# A Nanobody on a Myb/SANT-like Domain: Reading the Interface Edit by Edit

Target, Myb/SANT-like domain-containing protein from Rosoideae: MLLSLTFSLFVLVIMEARKRIDKKQKGLTQGDDGGKYLQWNLEMDRSLADILRSEIKSGRKSDGGWKTTAFTSAALKMSAKYNIIVLKDNVKNHLKGWKKTYTAVADI

Binder, starting nanobody: QVQLVESGGGLVQAGGSLRLSCAASGRTSGIEVTGWFRQAPGKEREFVAAIDLSEPISYYADSVKGRFTISRDNAKNTVYLQMNSLKPEDTAVYYCAAFGSRRSGRGFGYYAYWGQGTQVTVSS

Residues were numbered sequentially along each chain as shown, so the nanobody numbers follow no antibody scheme. The structures and the outcomes alike came from computation, not from the bench, so every statement about binding here is a prediction.

The site on the target had three parts. One was helical, with a patch running from Thr68 to Ala80 and a second stretch around Lys88, Asp89, Asn90 and Asn93. Another was a short strand, Gly34 to Tyr37, preceded by the acidic pair Asp32 and Asp33. Between them lay a greasy loop region with Ile84, Ile85 and Leu87.

The starting nanobody covered all three. From CDR2, Asp52 and Glu55 both formed salt bridges with target Lys88, while Ile57 and Tyr59 lay against the first helical patch. From CDR3, Phe99 sat on Ile85 and Leu87, Arg102 paired with Asp33, Ser104 hydrogen-bonded to Tyr37, Phe108 lay against Asp89 and Asn93, and Tyr110 covered Leu28, Lys36, Ile85 and Leu87. Val33 in CDR1 and the framework residues Phe37, Arg45 and Phe47 filled in the middle.

Each variant below was built on the best design so far and compared with it.

## 1. Tyr59Phe

The first variant carried one edit in CDR2, Tyr59Phe, and computed binding went down by a large margin. The edit was not carried forward. Tyr59 had rested on target Leu76, Lys77 and Ala80, and Phe59 kept all three contacts. What disappeared was a single hydroxyl, along with binder Phe47's contact with Ser79 and Arg102's packing on Asp33. Those small losses do not account for so large a drop, and the contacts leave it unexplained.

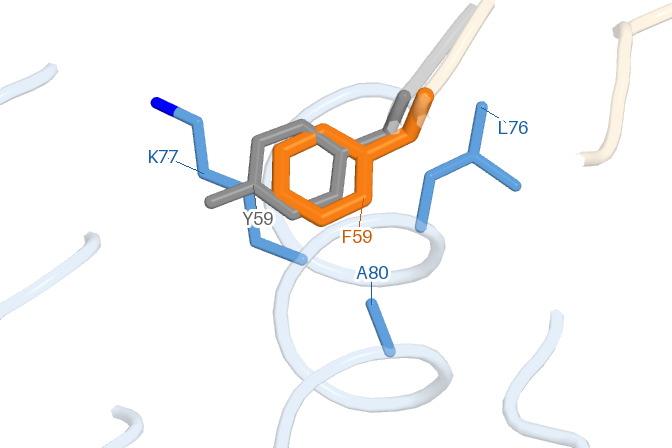
Close-up of Tyr59Phe with target residues Leu76, Lys77 and Ala80; the old side chain is gray, the new one orange and the target's residues blue. The close-ups each come from a single predicted structure, whose polar contacts are dashed; the text follows the consensus of the predictions, so the two can differ.

## 2. Val33Ala, Ser104Gly and Gly109Ser

This variant combined Val33Ala in CDR1 with Ser104Gly and Gly109Ser in CDR3. Predicted binding was weaker, and the best design so far stayed in place. Val33 had packed on target Leu76 and Leu87; Ala33 kept only a faint touch on Leu87. Ser104 had hydrogen-bonded to Tyr37, and Gly104, with no side chain, could not. Ser109 did gain packing on Tyr37. A likely reason for the loss is that two side chains shrank at once, though the variant cannot say which edit mattered more.

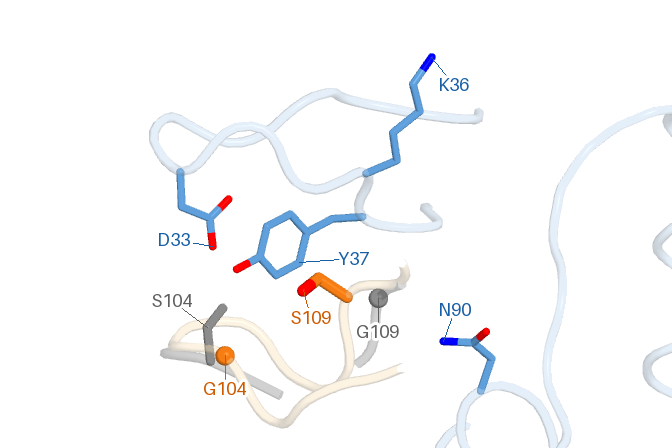
Close-up of Gly109Ser and Ser104Gly with target residues Asp33, Lys36, Tyr37 and Asn90.

## 3. Glu55Ser, Phe99Leu and Ser101Asn

Glu55Ser in CDR2 came together with Phe99Leu and Ser101Asn in CDR3. Computed binding was essentially unchanged, and the variant was not kept. Glu55 had bridged to target Lys88 and contacted Thr68, Thr69 and Thr72; Ser55 retained only a light brush with Thr72. Leu99 held on to Ile85 and Leu87, as one greasy side chain can often stand in for another. Asn101 newly packed on Leu87 and Asp89. Asp52 lost its own bridge to Lys88, but Glu32 in CDR1 picked one up. Perhaps these gains offset the losses, since an acidic partner for Lys88 remained.

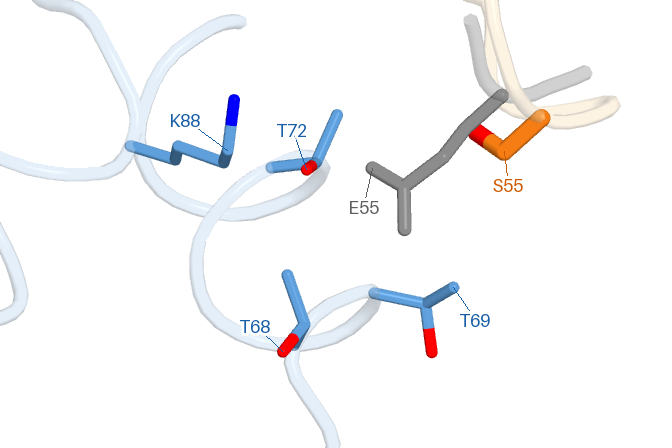
Close-up of Glu55Ser with target residues Thr68, Thr69, Thr72 and Lys88.

## 4. Ser104Tyr

A single CDR3 edit, Ser104Tyr, gave a predicted loss, and the design went no further. Ser104 had packed on target Tyr37 and hydrogen-bonded to it. Tyr104 packed on both Gly35 and Tyr37, but the hydrogen bond was gone. Its neighbors also shifted: Arg102 no longer packed on Asp33, Arg106 left Tyr37, and Tyr110 left Leu28. The larger ring probably crowded this stretch of CDR3, costing more contact than it added.

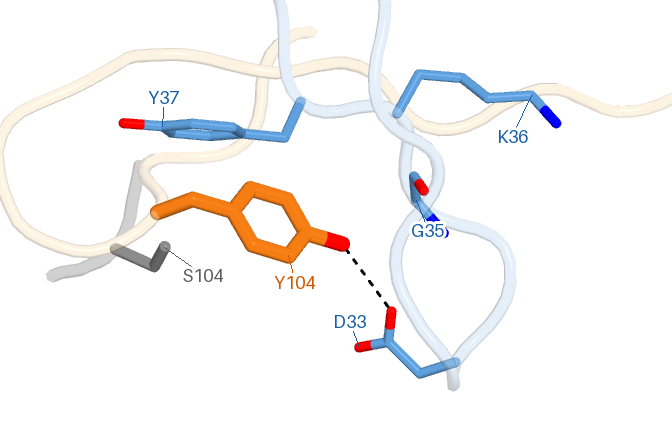
Close-up of Ser104Tyr with target residues Asp33, Gly35, Lys36 and Tyr37.

## 5. Asp52Ile, Ser58Glu and Gly109Tyr

Two CDR2 edits, Asp52Ile and Ser58Glu, joined Gly109Tyr in CDR3. Computed binding went down sharply, and all three were dropped. The model could not place this variant reliably on the target, so its new contacts are unknown. In the parent, Asp52 had packed on Thr72 and bridged to Lys88, while Ser58 and Gly109 had made only marginal contact. Replacing the acid with a greasy side chain removed a charge partner for Lys88, which may have contributed, but the three edits cannot be separated.

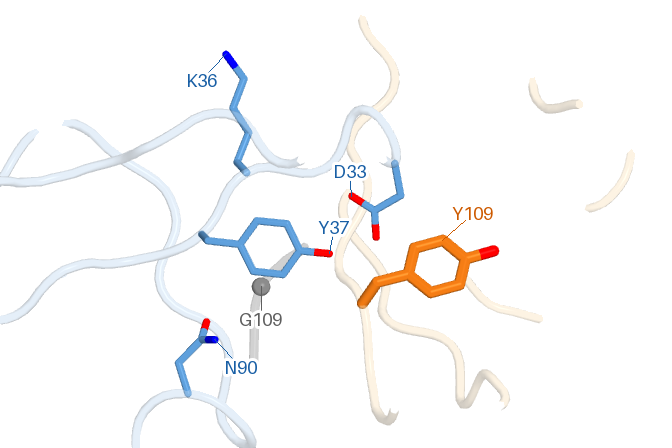
Close-up of Gly109Tyr, the variant laid onto the earlier design's pose, with target residues Asp33, Lys36, Tyr37 and Asn90.

## 6. Phe108Arg

Phe108Arg, alone in CDR3, left predicted binding about where it was, so the best design so far did not change. Phe108 had packed on target Asp89 and Asn93, and its backbone had hydrogen-bonded to Asn90. Arg108 kept only the packing on Asn93. Even so, there was no clear cost. This edge of the site is polar, which may be why a charged side chain was tolerated in place of an aromatic one.

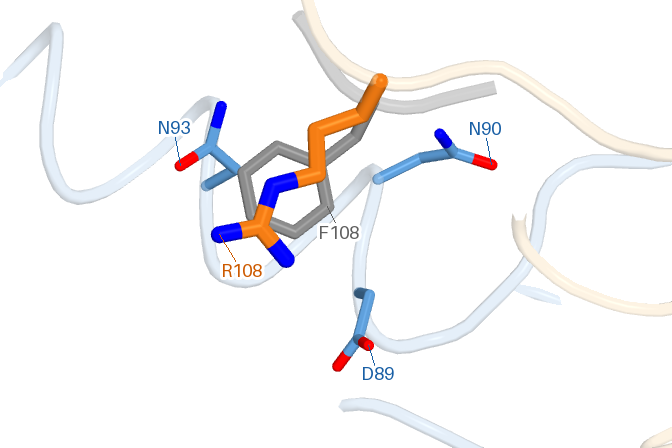
Close-up of Phe108Arg with target residues Asp89, Asn90 and Asn93.

## 7. Asp52Tyr, Ser101Leu and Tyr110Phe

Here Asp52Tyr in CDR2 was combined with Ser101Leu and Tyr110Phe in CDR3, and the outcome was a large predicted loss. None of the edits was retained. The variant had no dependable placement, so only the old contacts can be discussed. Asp52 had bridged to Lys88; Ser101 had lightly touched Leu87 and Asp89; Tyr110 had covered Leu28, Lys36, Ile85 and Leu87, with a hydrogen bond between its backbone and that of Lys36. Losing the acid at 52 is again a plausible contributor, but not an isolated one.

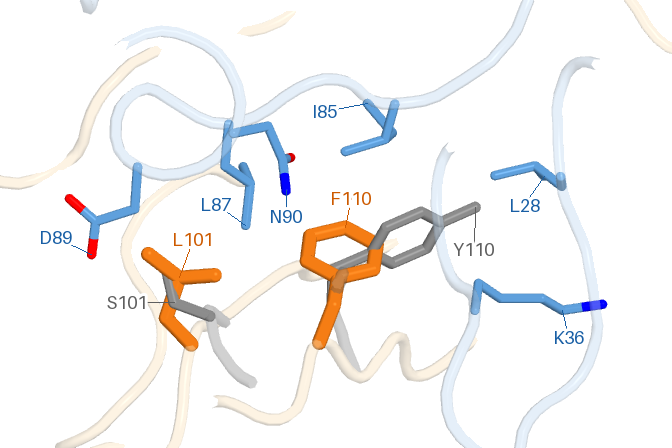
Close-up of Tyr110Phe and Ser101Leu, the variant laid onto the earlier design's pose, with target residues Leu28, Lys36, Ile85, Leu87, Asp89 and Asn90.

## 8. Asp52Gly, Tyr59Trp and Ser101Asn

Asp52Gly and Tyr59Trp changed CDR2, and Ser101Asn changed CDR3. Predicted binding was far weaker, and the parent was kept. Once more the modelled pose was too uncertain to read contacts from. Glycine at 52 offered neither charge nor side chain for Thr72 and Lys88, and Tyr59 had been the residue resting on Leu76, Lys77 and Ala80. Ser101Asn had already appeared in a variant that held level, so it is a less obvious suspect, though its effect here was not tested alone.

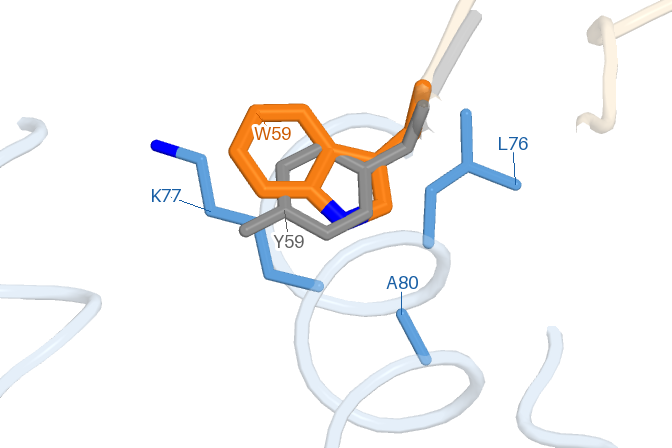
Close-up of Tyr59Trp with target residues Leu76, Lys77 and Ala80.

## 9. Ser58Tyr, Phe99Ile and Phe108Thr

This variant joined Ser58Tyr in CDR2 to Phe99Ile and Phe108Thr in CDR3. Computed binding fell a long way, and the edits were set aside. No trustworthy pose emerged. Before the change, Ser58 had just reached Leu76, Phe99 had packed on Ile85 and Leu87, and Phe108 had held Asp89 and Asn93. Both CDR3 edits replaced an aromatic with something smaller, so lost contact area is a reasonable guess. Which edit did the damage remains open.

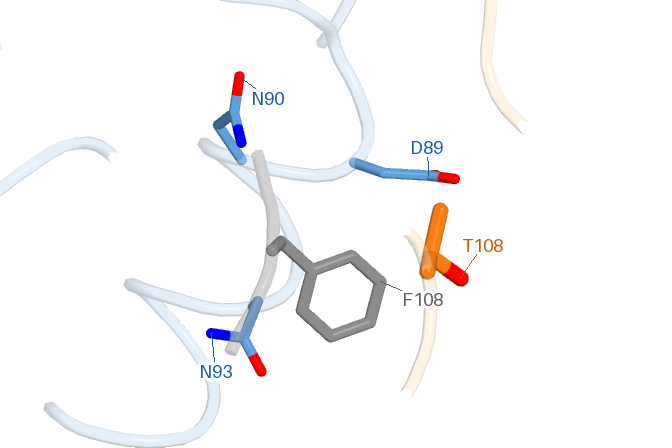
Close-up of Phe108Thr, the variant laid onto the earlier design's pose, with target residues Asp89, Asn90 and Asn93.

## 10. Asp52Pro, Phe99Leu and Ser104Val

With Asp52Pro in CDR2 and Phe99Leu and Ser104Val in CDR3, the variant showed a large predicted loss. The best design so far stood. Its placement was again unreliable. Asp52Pro removed the acid that had faced Lys88, and Ser104Val removed the hydroxyl from the residue that had hydrogen-bonded to Tyr37. Either loss of polarity could have hurt. Phe99Leu had been part of a variant that broke even, so it seems less likely to explain the fall by itself.

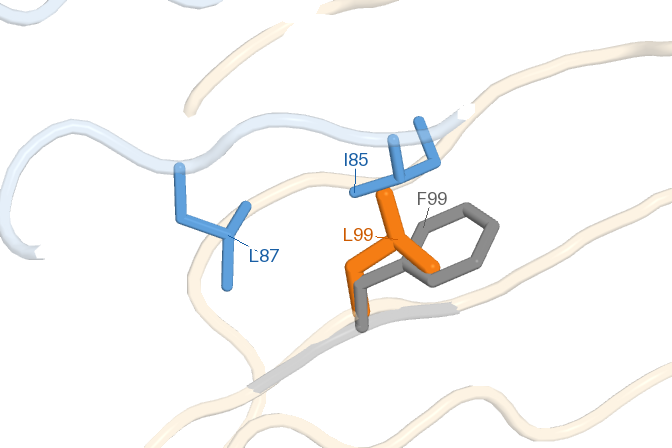
Close-up of Phe99Leu, the variant laid onto the earlier design's pose, with target residues Ile85 and Leu87.

## 11. Arg102Glu

Arg102Glu reversed the charge at one CDR3 position, and predicted binding was weaker. The arginine stayed. Arg102 had formed a salt bridge with target Asp33 and packed on Asp33, Gly35 and Tyr37. Glu102 bridged to Lys36 instead, but gave up that packing, and binder Tyr110 lost its contacts with Leu28 and Lys36. An acidic side chain near Asp32 and Asp33 would be expected to meet repulsion, which fits the drop.

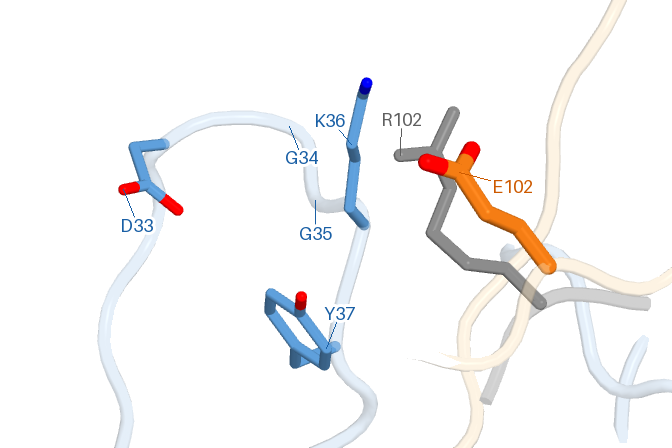
Close-up of Arg102Glu with target residues Asp33, Gly34, Gly35, Lys36 and Tyr37.

## 12. Val33Asp, Ser104Leu and Phe108Trp

Val33Asp in CDR1 was paired with Ser104Leu and Phe108Trp in CDR3. Computed binding went down heavily, and nothing was carried forward. The variant's pose could not be trusted. Val33 had packed on Leu76 and Leu87, a greasy spot where a charged aspartate would be expected to fit poorly. Ser104 had hydrogen-bonded to Tyr37, which leucine's side chain cannot do. The shares of the three edits are unknown.

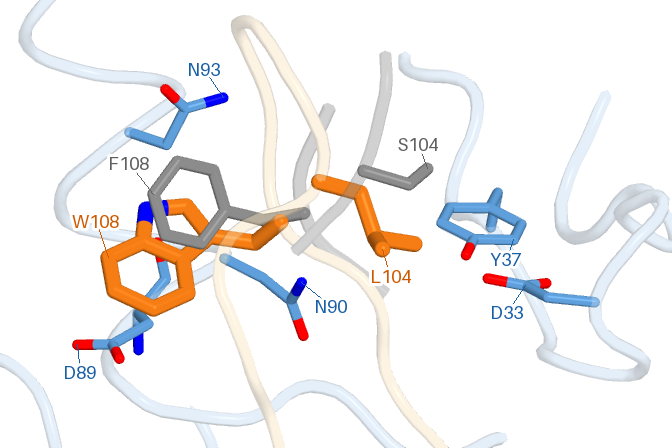
Close-up of Phe108Trp and Ser104Leu, the variant laid onto the earlier design's pose, with target residues Asp33, Tyr37, Asp89, Asn90 and Asn93.

## 13. Asp52Met

Asp52Met stood alone in CDR2, and the predicted loss was large. The aspartate was kept. As the only edit, it can be held responsible for the result, although the variant's own contacts could not be resolved. Asp52 had packed on target Thr72 and bridged to Lys88. Methionine is of a useful size for packing but carries no charge, so the missing negative charge is the likeliest reason.

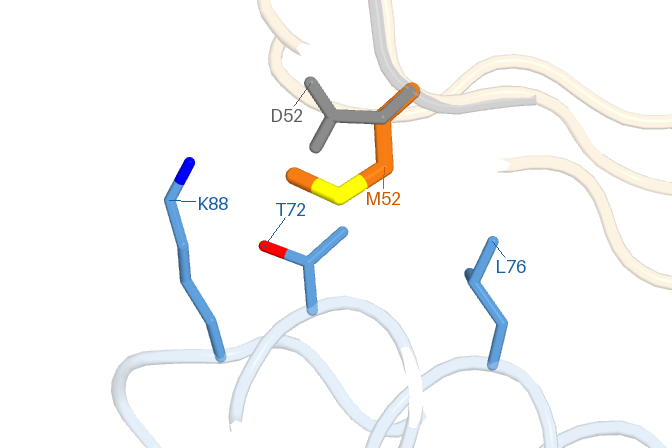
Close-up of Asp52Met, the variant laid onto the earlier design's pose, with target residues Thr72, Leu76 and Lys88.

## 14. Tyr110Gln

Tyr110Gln, a single CDR3 edit, gave a predicted gain and became the best design so far. Tyr110 had packed on Leu28, Lys36, Ile85 and Leu87. Gln110 kept Leu28 and Leu87, preserved the backbone pairing with Lys36, and added a side-chain hydrogen bond to the backbone of Ile85. Phe37 and Phe47 also gained contacts around Asn83 to Ile85. Against that, Arg102 let go of Asp33. The new polar contact probably helped, as glutamine's amide suits an exposed backbone.

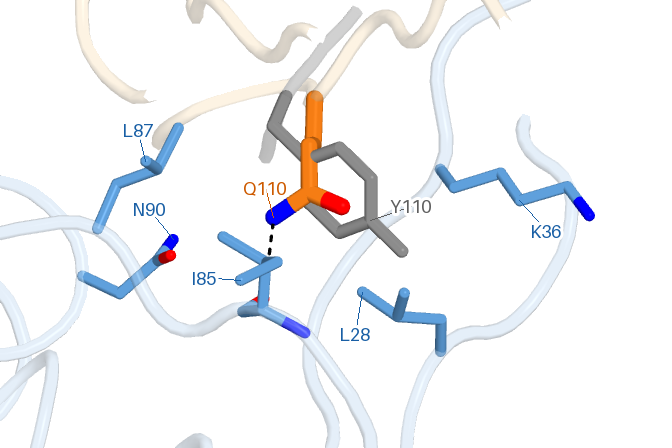
Close-up of Tyr110Gln with target residues Leu28, Lys36, Ile85, Leu87 and Asn90.

## 15. Arg102Tyr, Gly107Arg and Tyr111Lys

Built on the Gln110 design, this variant carried three CDR3 edits, Arg102Tyr, Gly107Arg and Tyr111Lys. Computed binding held level, so the Gln110 design remained the best. Arg102 no longer had a steady partner there, and Tyr102 packed on Asp33, Gly35 and Tyr37. Arg107 gained packing on Tyr37, while Lys111 kept Gly34 but lost Gly35. Arg45's backbone bond to Asn83 vanished, and Ser104's hydrogen bond moved from Tyr37 to Asp33. Gains and losses seem to have roughly cancelled.

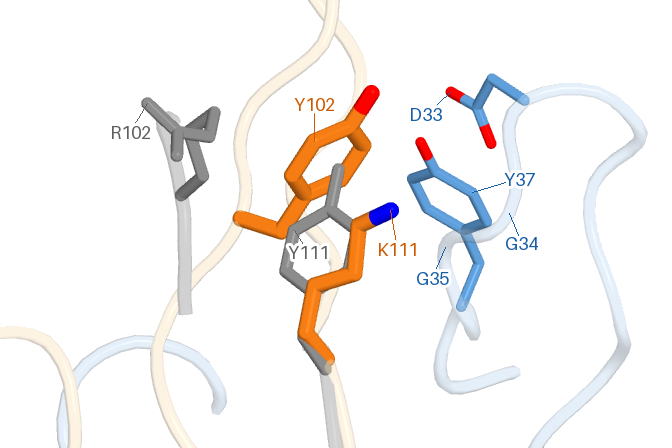
Close-up of Tyr111Lys and Arg102Tyr with target residues Asp33, Gly34, Gly35 and Tyr37.

## 16. Phe99Ala, Arg102Tyr and Ser104Arg

Also built on the Gln110 design, this variant combined Phe99Ala, Arg102Tyr and Ser104Arg, all in CDR3. Predicted binding was stronger, and it became the new best. Arg104 formed salt bridges with both Asp32 and Asp33. Tyr102 hydrogen-bonded to Asp33 and Tyr37, and the small Ala99 still packed on Ile85 and Leu87. On the debit side, Arg106 came near the like-charged Lys100, and Arg45 lost its backbone bond to Asn83. Opposite charges at 104 offer the simplest explanation, but the three edits were never separated.

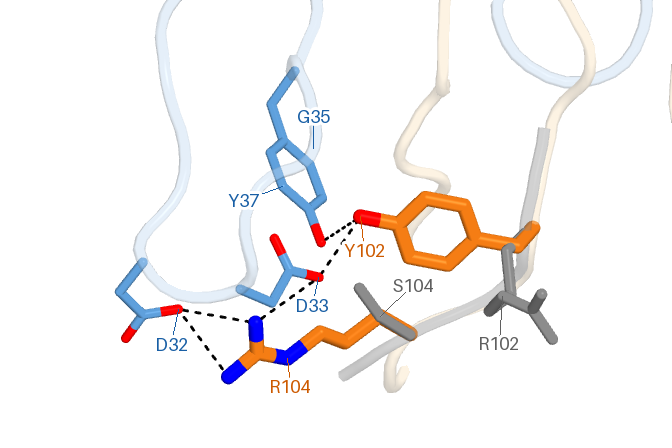
Close-up of Ser104Arg and Arg102Tyr with target residues Asp32, Asp33, Gly35 and Tyr37.

## The Overall Best

The last variant was the overall best, with Phe99Ala, Arg102Tyr, Ser104Arg and Tyr110Gln relative to the start. Its computed binding was far stronger than the starting design's, and its modelled interface was confident.

Final nanobody: QVQLVESGGGLVQAGGSLRLSCAASGRTSGIEVTGWFRQAPGKEREFVAAIDLSEPISYYADSVKGRFTISRDNAKNTVYLQMNSLKPEDTAVYYCAAAGSYRRGRGFGQYAYWGQGTQVTVSS

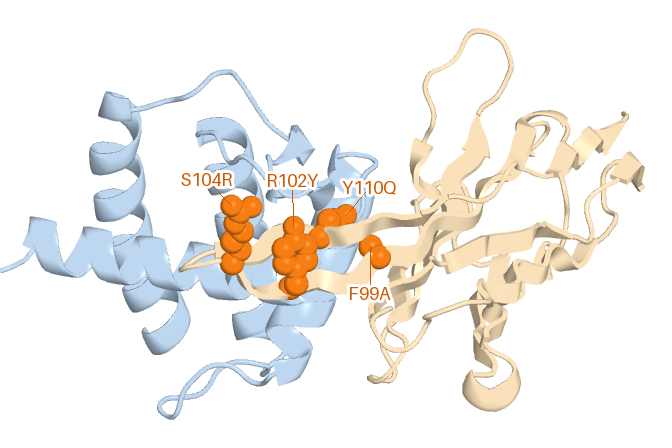
The whole final complex, with the target in pale blue, the binder in pale orange and the side chains that differ from the start as orange spheres.

## What This Target Wants from a Binder

The predictions favored an acidic CDR2 side chain at 52. Methionine alone brought a large loss there, and every other replacement came in a variant that also fell far. The bridge to Lys88 was not the whole story, however: in the final model Glu32 made it, while Asp52 packed on Thr72. Position 55 looked more forgiving, as serine was tolerated there alongside two other edits.

Tyrosine was the side chain to keep at 59, even though the contacts do not show why phenylalanine fared so badly. At 33, a greasy side chain such as valine suited Leu76 and Leu87; alanine and aspartate both appeared in losing combinations.

In CDR3, the acidic pair Asp32 and Asp33 favored a basic or hydrogen-bonding partner. Arginine at 104 and tyrosine at 102 did this together in the best design, and glutamate at 102 was unfavorable. Tyrosine at 104 was a poor choice by itself, and glycine, valine and leucine there all sat in weaker variants. At 110, glutamine, able to reach the backbone of Ile85, was the clearest single improvement.

Position 99 needed less bulk than its first phenylalanine suggested, since alanine featured in the best design and leucine in one that held level. Position 108 accepted arginine without clear cost, while threonine and tryptophan were seen only in failing combinations. The things to avoid, on these predictions, are losing the acid at 52, trimming the hydroxyl from Tyr59, and placing negative charge beside Asp32 and Asp33.